The target is eukaryotic translation initiation factor 4 gamma 3-like, from Euteleostomi, possibly a single domain of it: MADSSSFRVDTAVIKQRVPILLKYLDSDTEKELQALYALQASIVKLDQPPNLLRMFFDCLYDEEVISEDAFYKWESSKDPAEQNGKGVALKSVTAFFTWLREAEEESEDN

The starting antibody Fv, numbered sequentially along each chain, is: VH: EVQLVESGGGLVQPGGSLRLSCAASGFQVSDFEMHWVRQAPGKGLEWVASIDQVDDSISYADSVKGRFTISADTSKNTAYLQMNSLRAEDTAVYYCARYVRLAFQYWGQGTLVTVSS VL: DIQMTQSPSSLSASVGDRVTITCRASQSVDDFLAWYQQKPGKAPKLLIYSADKLQSGVPSRFSGSRSGTDFTLTISSLQPEDFATYYCQQDYSTPWTFGQGTKVEIK

Structure prediction before any mutation:
């Protein structure tokens, strides 16, 4: 039996909510960052299932809900109010950020 | 630059053993799901095994369960596939692949395993 | 186990043709489906992930779509370099499974 960390992201539900999310966030990097903090806190409440945060990051990036800048700001943030669960969260999304930097490098002409 | 290089393939008799290596560069194998996928000559792709060091999960296809063991050595940045009790139907090119963003994004060149009397 | 059934198993088409390949899952895989291209003697190359997302560096003539458990890969204007075998693959649940492949031959 899989442990309690066997949560899965329903991409169809997220896709249906994208127009509302984009309207609320208004392409505002600070609002996007606050959304990532809220997601971080929600994952902590679920006892930080492995891979769940990365699945959300993948989906939010692919649907263009959260910008690259906001993801990088979340990655580097030292905001003392938002450090609960950040270490485990960072470990769980290392692959996402490594991929994101690789994709940025591939798009450079030089 | 991301690179995956498989090695260890060759000719082996039925019942024999081989260990395949997948040397990675440009990333840490411990950060990603690493998979083995094989392709018998003239046939399609078949997933074989996976290891995810983030949650310590390992999975195998039914066709190899109990005979193959996937592992990784972080100090050598290498994933392994130990293949025991080999059968003729295990003859294939074995690819290692890095799984990220819901797909096998990077693949090695493959290493051929031939199981024959 | 989730079976992935591709059709057709092979096809021939001319440069410039619109080519459509389908893949049916034996049960729901949500959007967890990828398409790969494989040329002789080479490793597979990712084209489409998450059913309809184009991988970086892949030409825009490739597209993917989903209707329930039916998935489609479309090449809008076939080019000589698109001669290859194409595979769908579900990554919804283990064991990950591939379709049997579709060989595309250019006339």
């Amino acid at each position: 039996m899989a442990d309690s960390s066997s949560f899965r992201v329903d991409t169809a539900v997220i896709k249906q909510r994208v127009p509302i999310l984009l309207k609320y966030l208004d392409s505002d990097t600070e609002k996007e960052l606050q959304a990532l903090y809220a997601l971080q806190a929600s994952i902590v409440k679920l006892d930080q299932p492995p891979n769940l945060l990365r699945m959300f990051f993948d989906c939010l990036y692919d649907e263009e809900v959260i910008s690259e800048d906001a993801f990088y700001k979340w990655e580097s943030s030292k905001d003392p109010a938002e450090q609960n669960g950040k270490g485990v969260a960072l470990k769980s999304v290392t692959a996402f950020f490594t991929w994101l930097r690789e994709a940025e490098e591939e798009s450079e002409d030089n | 630059e991301v690179q995956l290089v498989e090695s260890g393939g060759g000719l082996v008799q039925p019942g024999g053993s081989l260990r395949l290596s997948c040397a990675a560069s440009g990333f840490q194998v411990s950060d990603f799901e690493m998979h083995w996928v094989r392709q018998a000559p003239g046939k399609g792709l078949e997933w074989v095994a996976s290891i995810d060091q983030v949650d310590d999960s390992i999975s195998y296809a039914d066709s190899v369960k109990g005979r193959f063991t996937i592992s990784a050595d972080t100090s050598k940045n290498t994933a392994y596939l130990q293949m025991n009790s080999l059968r003729a139907e295990d003859t294939a090119v074995y690819y290692c692949a890095r799984y990220v963003r819901l797909a096998f994004q990077y693949w090695g060149q493959g290493t051929l395993v031939t199981v024959s009397s | 186990d989730i079976q992935m059934t591709q059709s057709p198993s092979s096809l021939s088409a001319s440069v410039g043709d619109r080519v459509t390949i389908t893949c049916r899952a034996s049960q729901s895989v949500d959007d967890f489906l990828a398409w790969y291209q494989q040329k002789p003697g080479k490793a597979p190359k990712l084209l489409i992930y998450s059913a309809d997302k184009l991988q970086s560096g892949v030409p825009s003539r490739f597209s993917g779509s989903r209707s329930g458990t039916d998935f489609t890969l479309t090449i809008s204007s076939l080019q000589p370099e698109d001669f290859a075998t194409y595979y769908c693959q579900q990554d919804y649940s283990t064991p990950w499974t591939f379709g049997q492949g579709t060989k595309v031959e250019i006339k």

Every structure and every effect on binding described here is a computed prediction, not a measurement.

## Mutant 1

The changes are heavy D55S and light F32Y. Heavy D55 lies against target P50 and hydrogen-bonds to N51, while light F32 grazes target R8, V9 and T11. Predicted binding improves, and this mutant becomes the baseline.

The serine keeps only the P50 contact. The tyrosine settles against R8 and T11 and hydrogen-bonds to the V9 backbone. Either that closer fit or the removal of an acid from the heavy chain could explain the gain.

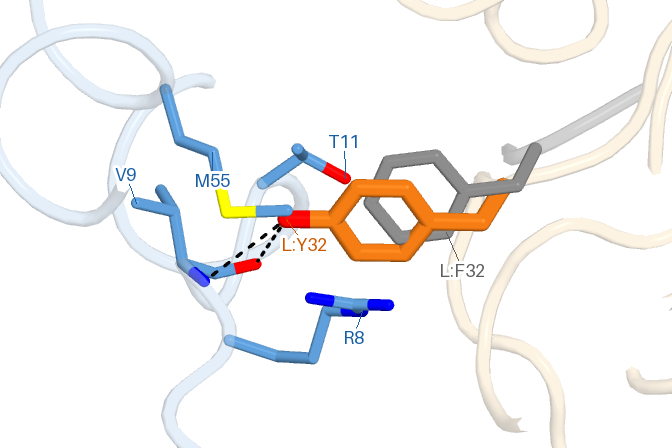
Light F32Y beside target R8, V9, T11 and M55, with the old side chain gray, the new one orange and target residues blue. These views use one predicted model apiece and draw its polar contacts as dashes; the description keeps to bonds found in a majority of the models.

## Mutant 2

Heavy V54D replaces a valine resting on target K91, and light Y32G removes the ring beside target R8, V9 and T11. The pair is predicted to hurt binding.

The aspartate only skims K91, forming no salt bridge, and the glycine makes no lasting contact. Both positions give up nonpolar surface, which probably accounts for the loss.

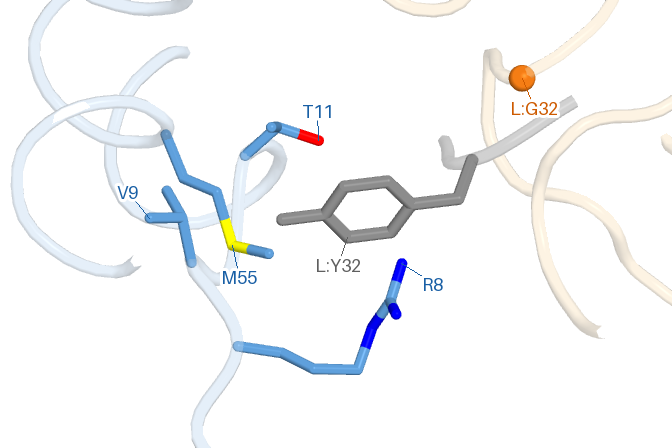
Light Y32G with target R8, V9, T11 and M55.

## Mutant 3

This mutant combines heavy F32Y, Y99H and R101K. Heavy F32 covers target A95 and T98, and heavy Y99 has no steady partner. Heavy R101 lies along target D58, Y61 and W99, forming salt bridges to D58 and D62. Carrying these changes, the binder is impaired in predicted binding.

The tyrosine adds a hydrogen bond to T98, and the histidine stays out of contact. The lysine keeps the salt bridges but loses Y61, and heavy Q105 loses its hydrogen bond to target W99. Charge alone may not satisfy this site, though the other changes could contribute.

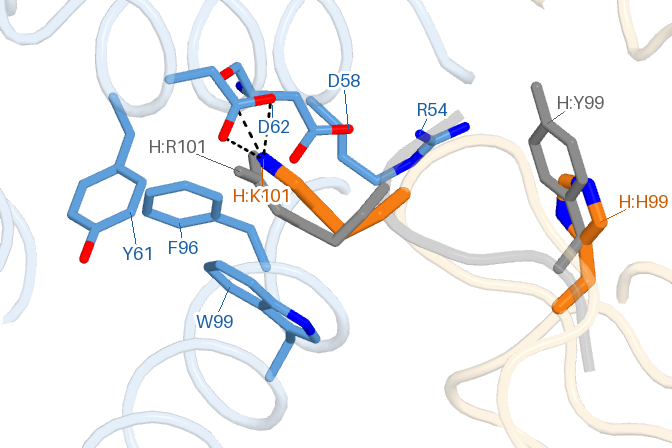
Heavy R101K and Y99H with target R54, D58, Y61, D62, F96 and W99.

## Mutant 4

Heavy S57F alters a serine with no steady contact, heavy R101H replaces the arginine bridging target D58 and D62, and light Y32F removes the hydroxyl from the ring beside target R8, V9 and T11. Modelled recognition of the target is better, and all three changes enter the baseline.

The histidine hydrogen-bonds to both aspartates and fits against them and target W99. Light F32 loses the V9 bond but reaches target M55, while heavy F57 brushes target M1. A compact polar ring plausibly suits this acidic, aromatic site, although its effect is not isolated.

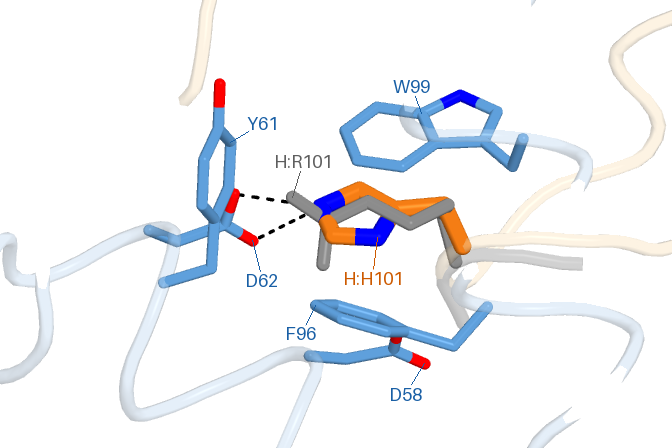
Heavy R101H with target D58, Y61, D62, F96 and W99.

## Mutant 5

Heavy H101K exchanges the histidine held by target D58, D62 and W99, and light S56K lengthens a serine that grazes target E106. Predicted binding worsens.

Light K56 reaches target A103. Heavy K101 forms a salt bridge to D62 and bonds to the D58 backbone, but other contacts lapse: heavy L102 with D58, heavy Q105 with W99, and light F32 with M55. The flexible lysine may seat CDR-H3 less well than the ring does.

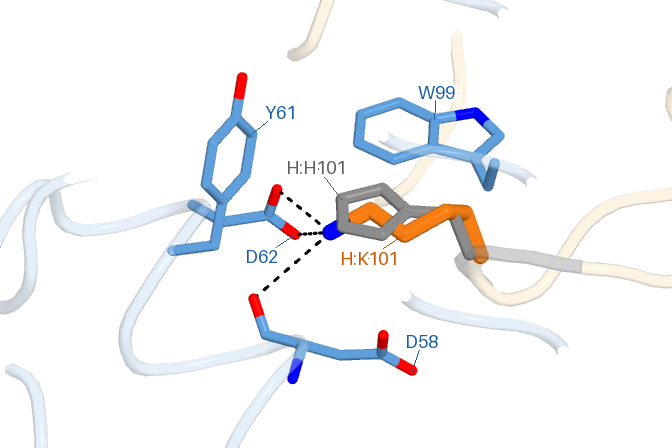
Heavy H101K with target D58, Y61, D62 and W99.

## Mutant 6

Heavy H101K now accompanies light S56Y, again replacing the histidine at target D58 and D62 and the serine near target E106. This combination is expected to hurt binding.

The tyrosine spreads over target W99, E102, A103 and E106, hydrogen-bonding to E102, and the lysine bridges both aspartates. Yet the same neighboring contacts disappear as in mutant 5. That repetition points to the shared lysine as the likely liability.

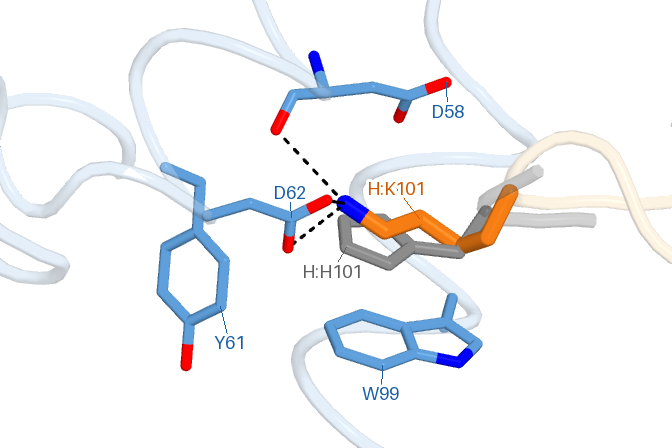
Heavy H101K beside target D58, Y61, D62 and W99.

## Mutant 7

Heavy F32Y modifies the ring on target A95 and T98, and heavy R98N replaces the arginine paired with target E102. Relative to the baseline, the binder is severely impaired in predicted binding.

The tyrosine keeps the ring's contacts, but the short, neutral asparagine finds no partner. Light F32 and Y92 also slip off target R8. The lost salt bridge is the likeliest cause, although heavy F32Y appeared in poorer mutant 3 too.

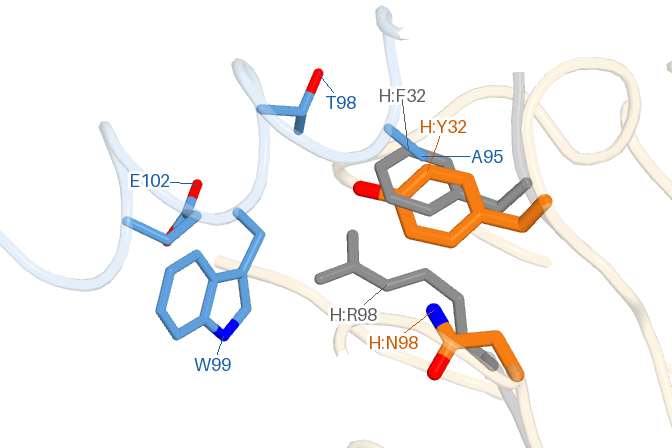
Heavy F32Y and R98N with target A95, T98, W99 and E102.

## Mutant 8

Heavy Q28T alters a residue without steady contact. Heavy S55D and H101R restore the starting residues, replacing the serine on target P50 and the histidine at target D58, D62 and W99. Computed recognition is much poorer.

The threonine remains unengaged, and the aspartate touches P50 without regaining its bond to N51. The arginine recovers its salt bridges and target Y61, while light F32 leaves target R8. These contacts do not explain so large a drop, but the result suggests that at least one of the reversed changes matters.

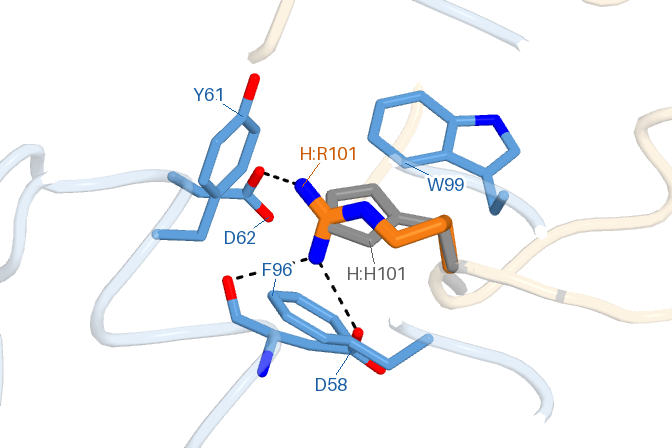
Heavy H101R with target D58, Y61, D62, F96 and W99.

## Mutant 9

Heavy D31V replaces an aspartate against target T94, and heavy Y106V shortens a tyrosine that skims target E102. Predicted binding holds, and neither change is kept.

Heavy V31 touches both T94 and A95, while heavy V106 has no steady contact. Both positions appear tolerant, unless a gain at one offsets a loss at the other.

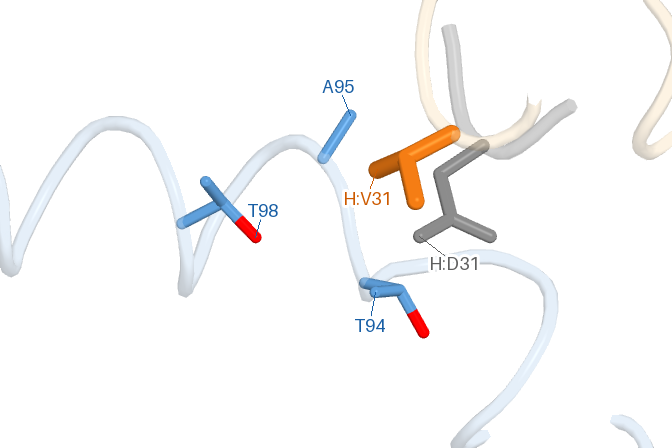
Heavy D31V with target T94, A95 and T98.

## Mutant 10

Heavy F32W enlarges the ring on target A95 and T98, and light S56N alters the serine at the edge of target E106. Together they are predicted to hurt binding badly.

The complex cannot be modelled reliably, so no new contacts can be assigned. Tryptophan may be too bulky against the target helix, but the asparagine cannot be excluded as a cause.

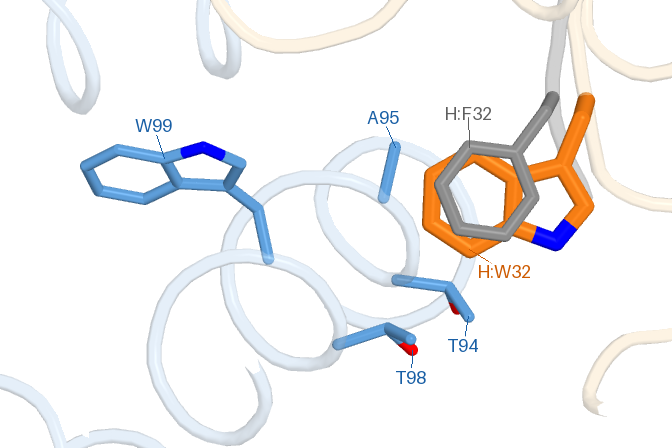
Heavy F32W with target T94, A95, T98 and W99.

## Mutant 11

Heavy S55D and H101R again replace the residues at target P50 and at D58 and D62. They join light D31Q, which alters an aspartate that hydrogen-bonds to target T11 and forms a salt bridge with K15. The binder is greatly impaired in modelled binding.

The glutamine only brushes T11 and K15. The heavy-chain replacements behave as in mutant 8, and heavy L102 loses target D58. Giving up the K15 charge pair may hurt, but mutant 8 falls sharply without that change.

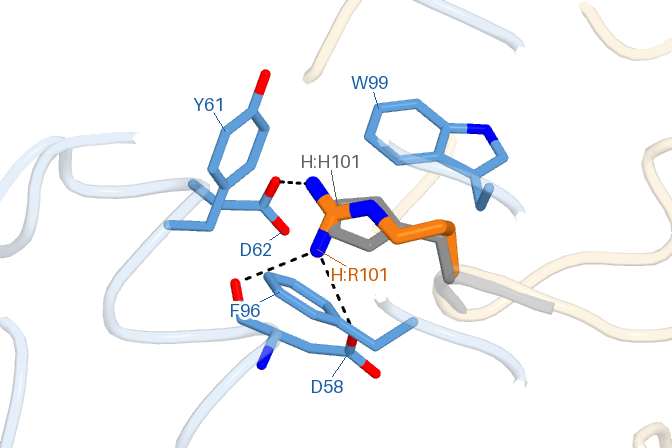
Heavy H101R beside target D58, Y61, D62, F96 and W99.

## Mutant 12

Heavy D52E lengthens an aspartate bonded to target N51. It comes with heavy H101R, at target D58 and D62, and light D31S, at target T11 and K15. Predicted recognition is far poorer.

The glutamate trades N51 for a salt bridge with target R54, and the serine keeps T11 but loses K15. The arginine bridges both aspartates, while heavy S55 leaves P50 and heavy L102 leaves D58. Every mutant restoring this arginine has dropped steeply, which suggests a preference for histidine.

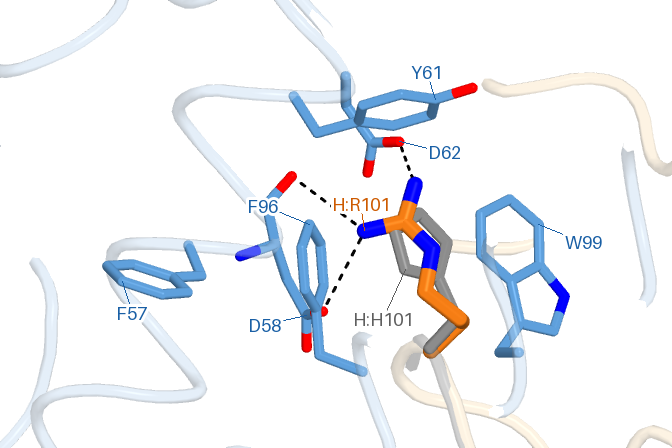
Heavy H101R with target F57, D58, Y61, D62, F96 and W99.

## Mutant 13

Heavy S55R and F57W enlarge a serine on target P50 and a phenylalanine grazing target M1. They are predicted neither to help nor to hurt binding, so the baseline stands.

The arginine lies against P50 and N51, and the tryptophan has no steady partner. With serine and arginine both apparently tolerated, avoiding negative charge may matter more than size at heavy position 55.

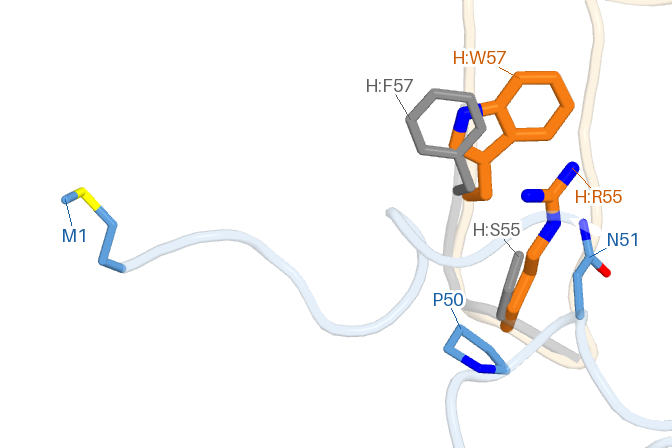
Heavy S55R and F57W with target M1, P50 and N51.

## Mutant 14

Heavy Y106L replaces the tyrosine skimming target E102, and light D91H replaces an aspartate with no steady target contact. The binder is improved in predicted binding, and both changes are carried forward.

Neither new residue holds the target. Heavy Q105 even loses its bond to W99, and light F32 its contacts with R8 and M55. The contacts leave the gain unexplained; an effect on loop shape or overall charge is possible.

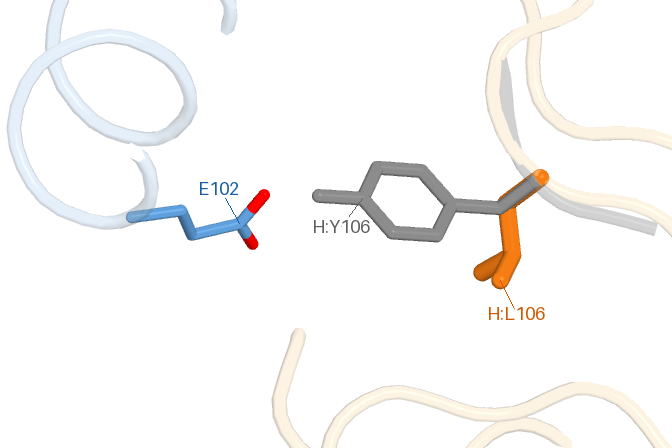
Heavy Y106L with target E102.

## Mutant 15

The changes are heavy G26D, F104L and Q105R. The glycine and phenylalanine have no steady target contact, and the glutamine now only grazes target W99. Modelled recognition is better, and this mutant becomes the baseline.

Heavy R105 rests against W99, and light K53 gains contact with target D62, while the aspartate and leucine remain unengaged. Arginine suits an aromatic face amid acidic residues, making it a plausible but unproven source of the gain.

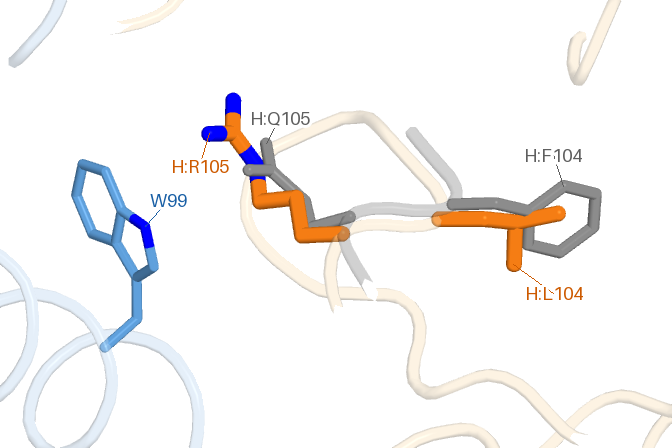
Heavy Q105R and F104L with target W99.

## What the predictions favor

Mutant 15 is the best design overall, with a confidently modelled interface and far better predicted binding than the start. It carries heavy G26D, D55S, S57F, R101H, F104L, Q105R and Y106L, plus light D91H.

Its sequence is: VH: EVQLVESGGGLVQPGGSLRLSCAASDFQVSDFEMHWVRQAPGKGLEWVASIDQVSDFISYADSVKGRFTISADTSKNTAYLQMNSLRAEDTAVYYCARYVHLALRLWGQGTLVTVSS VL: DIQMTQSPSSLSASVGDRVTITCRASQSVDDFLAWYQQKPGKAPKLLIYSADKLQSGVPSRFSGSRSGTDFTLTISSLQPEDFATYYCQQHYSTPWTFGQGTKVEIK

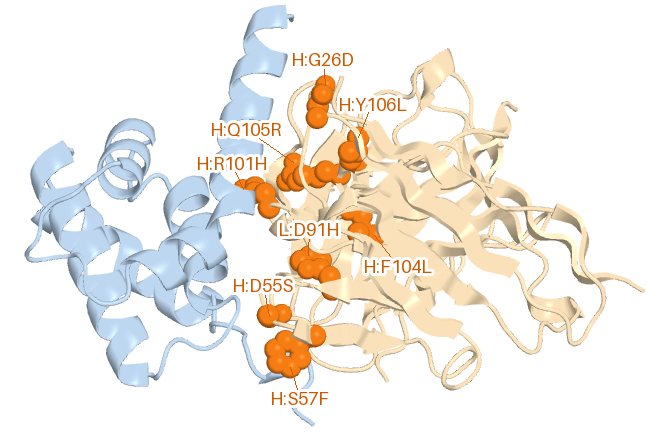
The whole final complex, with the target pale blue, the binder pale orange and side chains that differ from the start as orange spheres.

Because changes always come in groups, each preference is an inference. The predictions center on target D58, D62 and W99, where they favor histidine at heavy 101 over lysine or arginine, despite the salt bridges those offer. Heavy V100 and R105 cover W99, heavy L102 meets D58, and light Y49 and K53 engage D62 and E63 respectively.

Along the helix bearing W99, they favor arginine at heavy 98 for target E102 and phenylalanine at heavy 32 for A95 and T98. Near the target's N-terminus, they favor an aromatic ring at light 32 against T11 and aspartate at light 31 opposite K15. Heavy 31, 57 and 106 appear more forgiving.

The choices to avoid are a larger ring at heavy 32, an acid at heavy 55, glycine at light 32, and neutral replacements that break the charge pairs with target E102 or K15.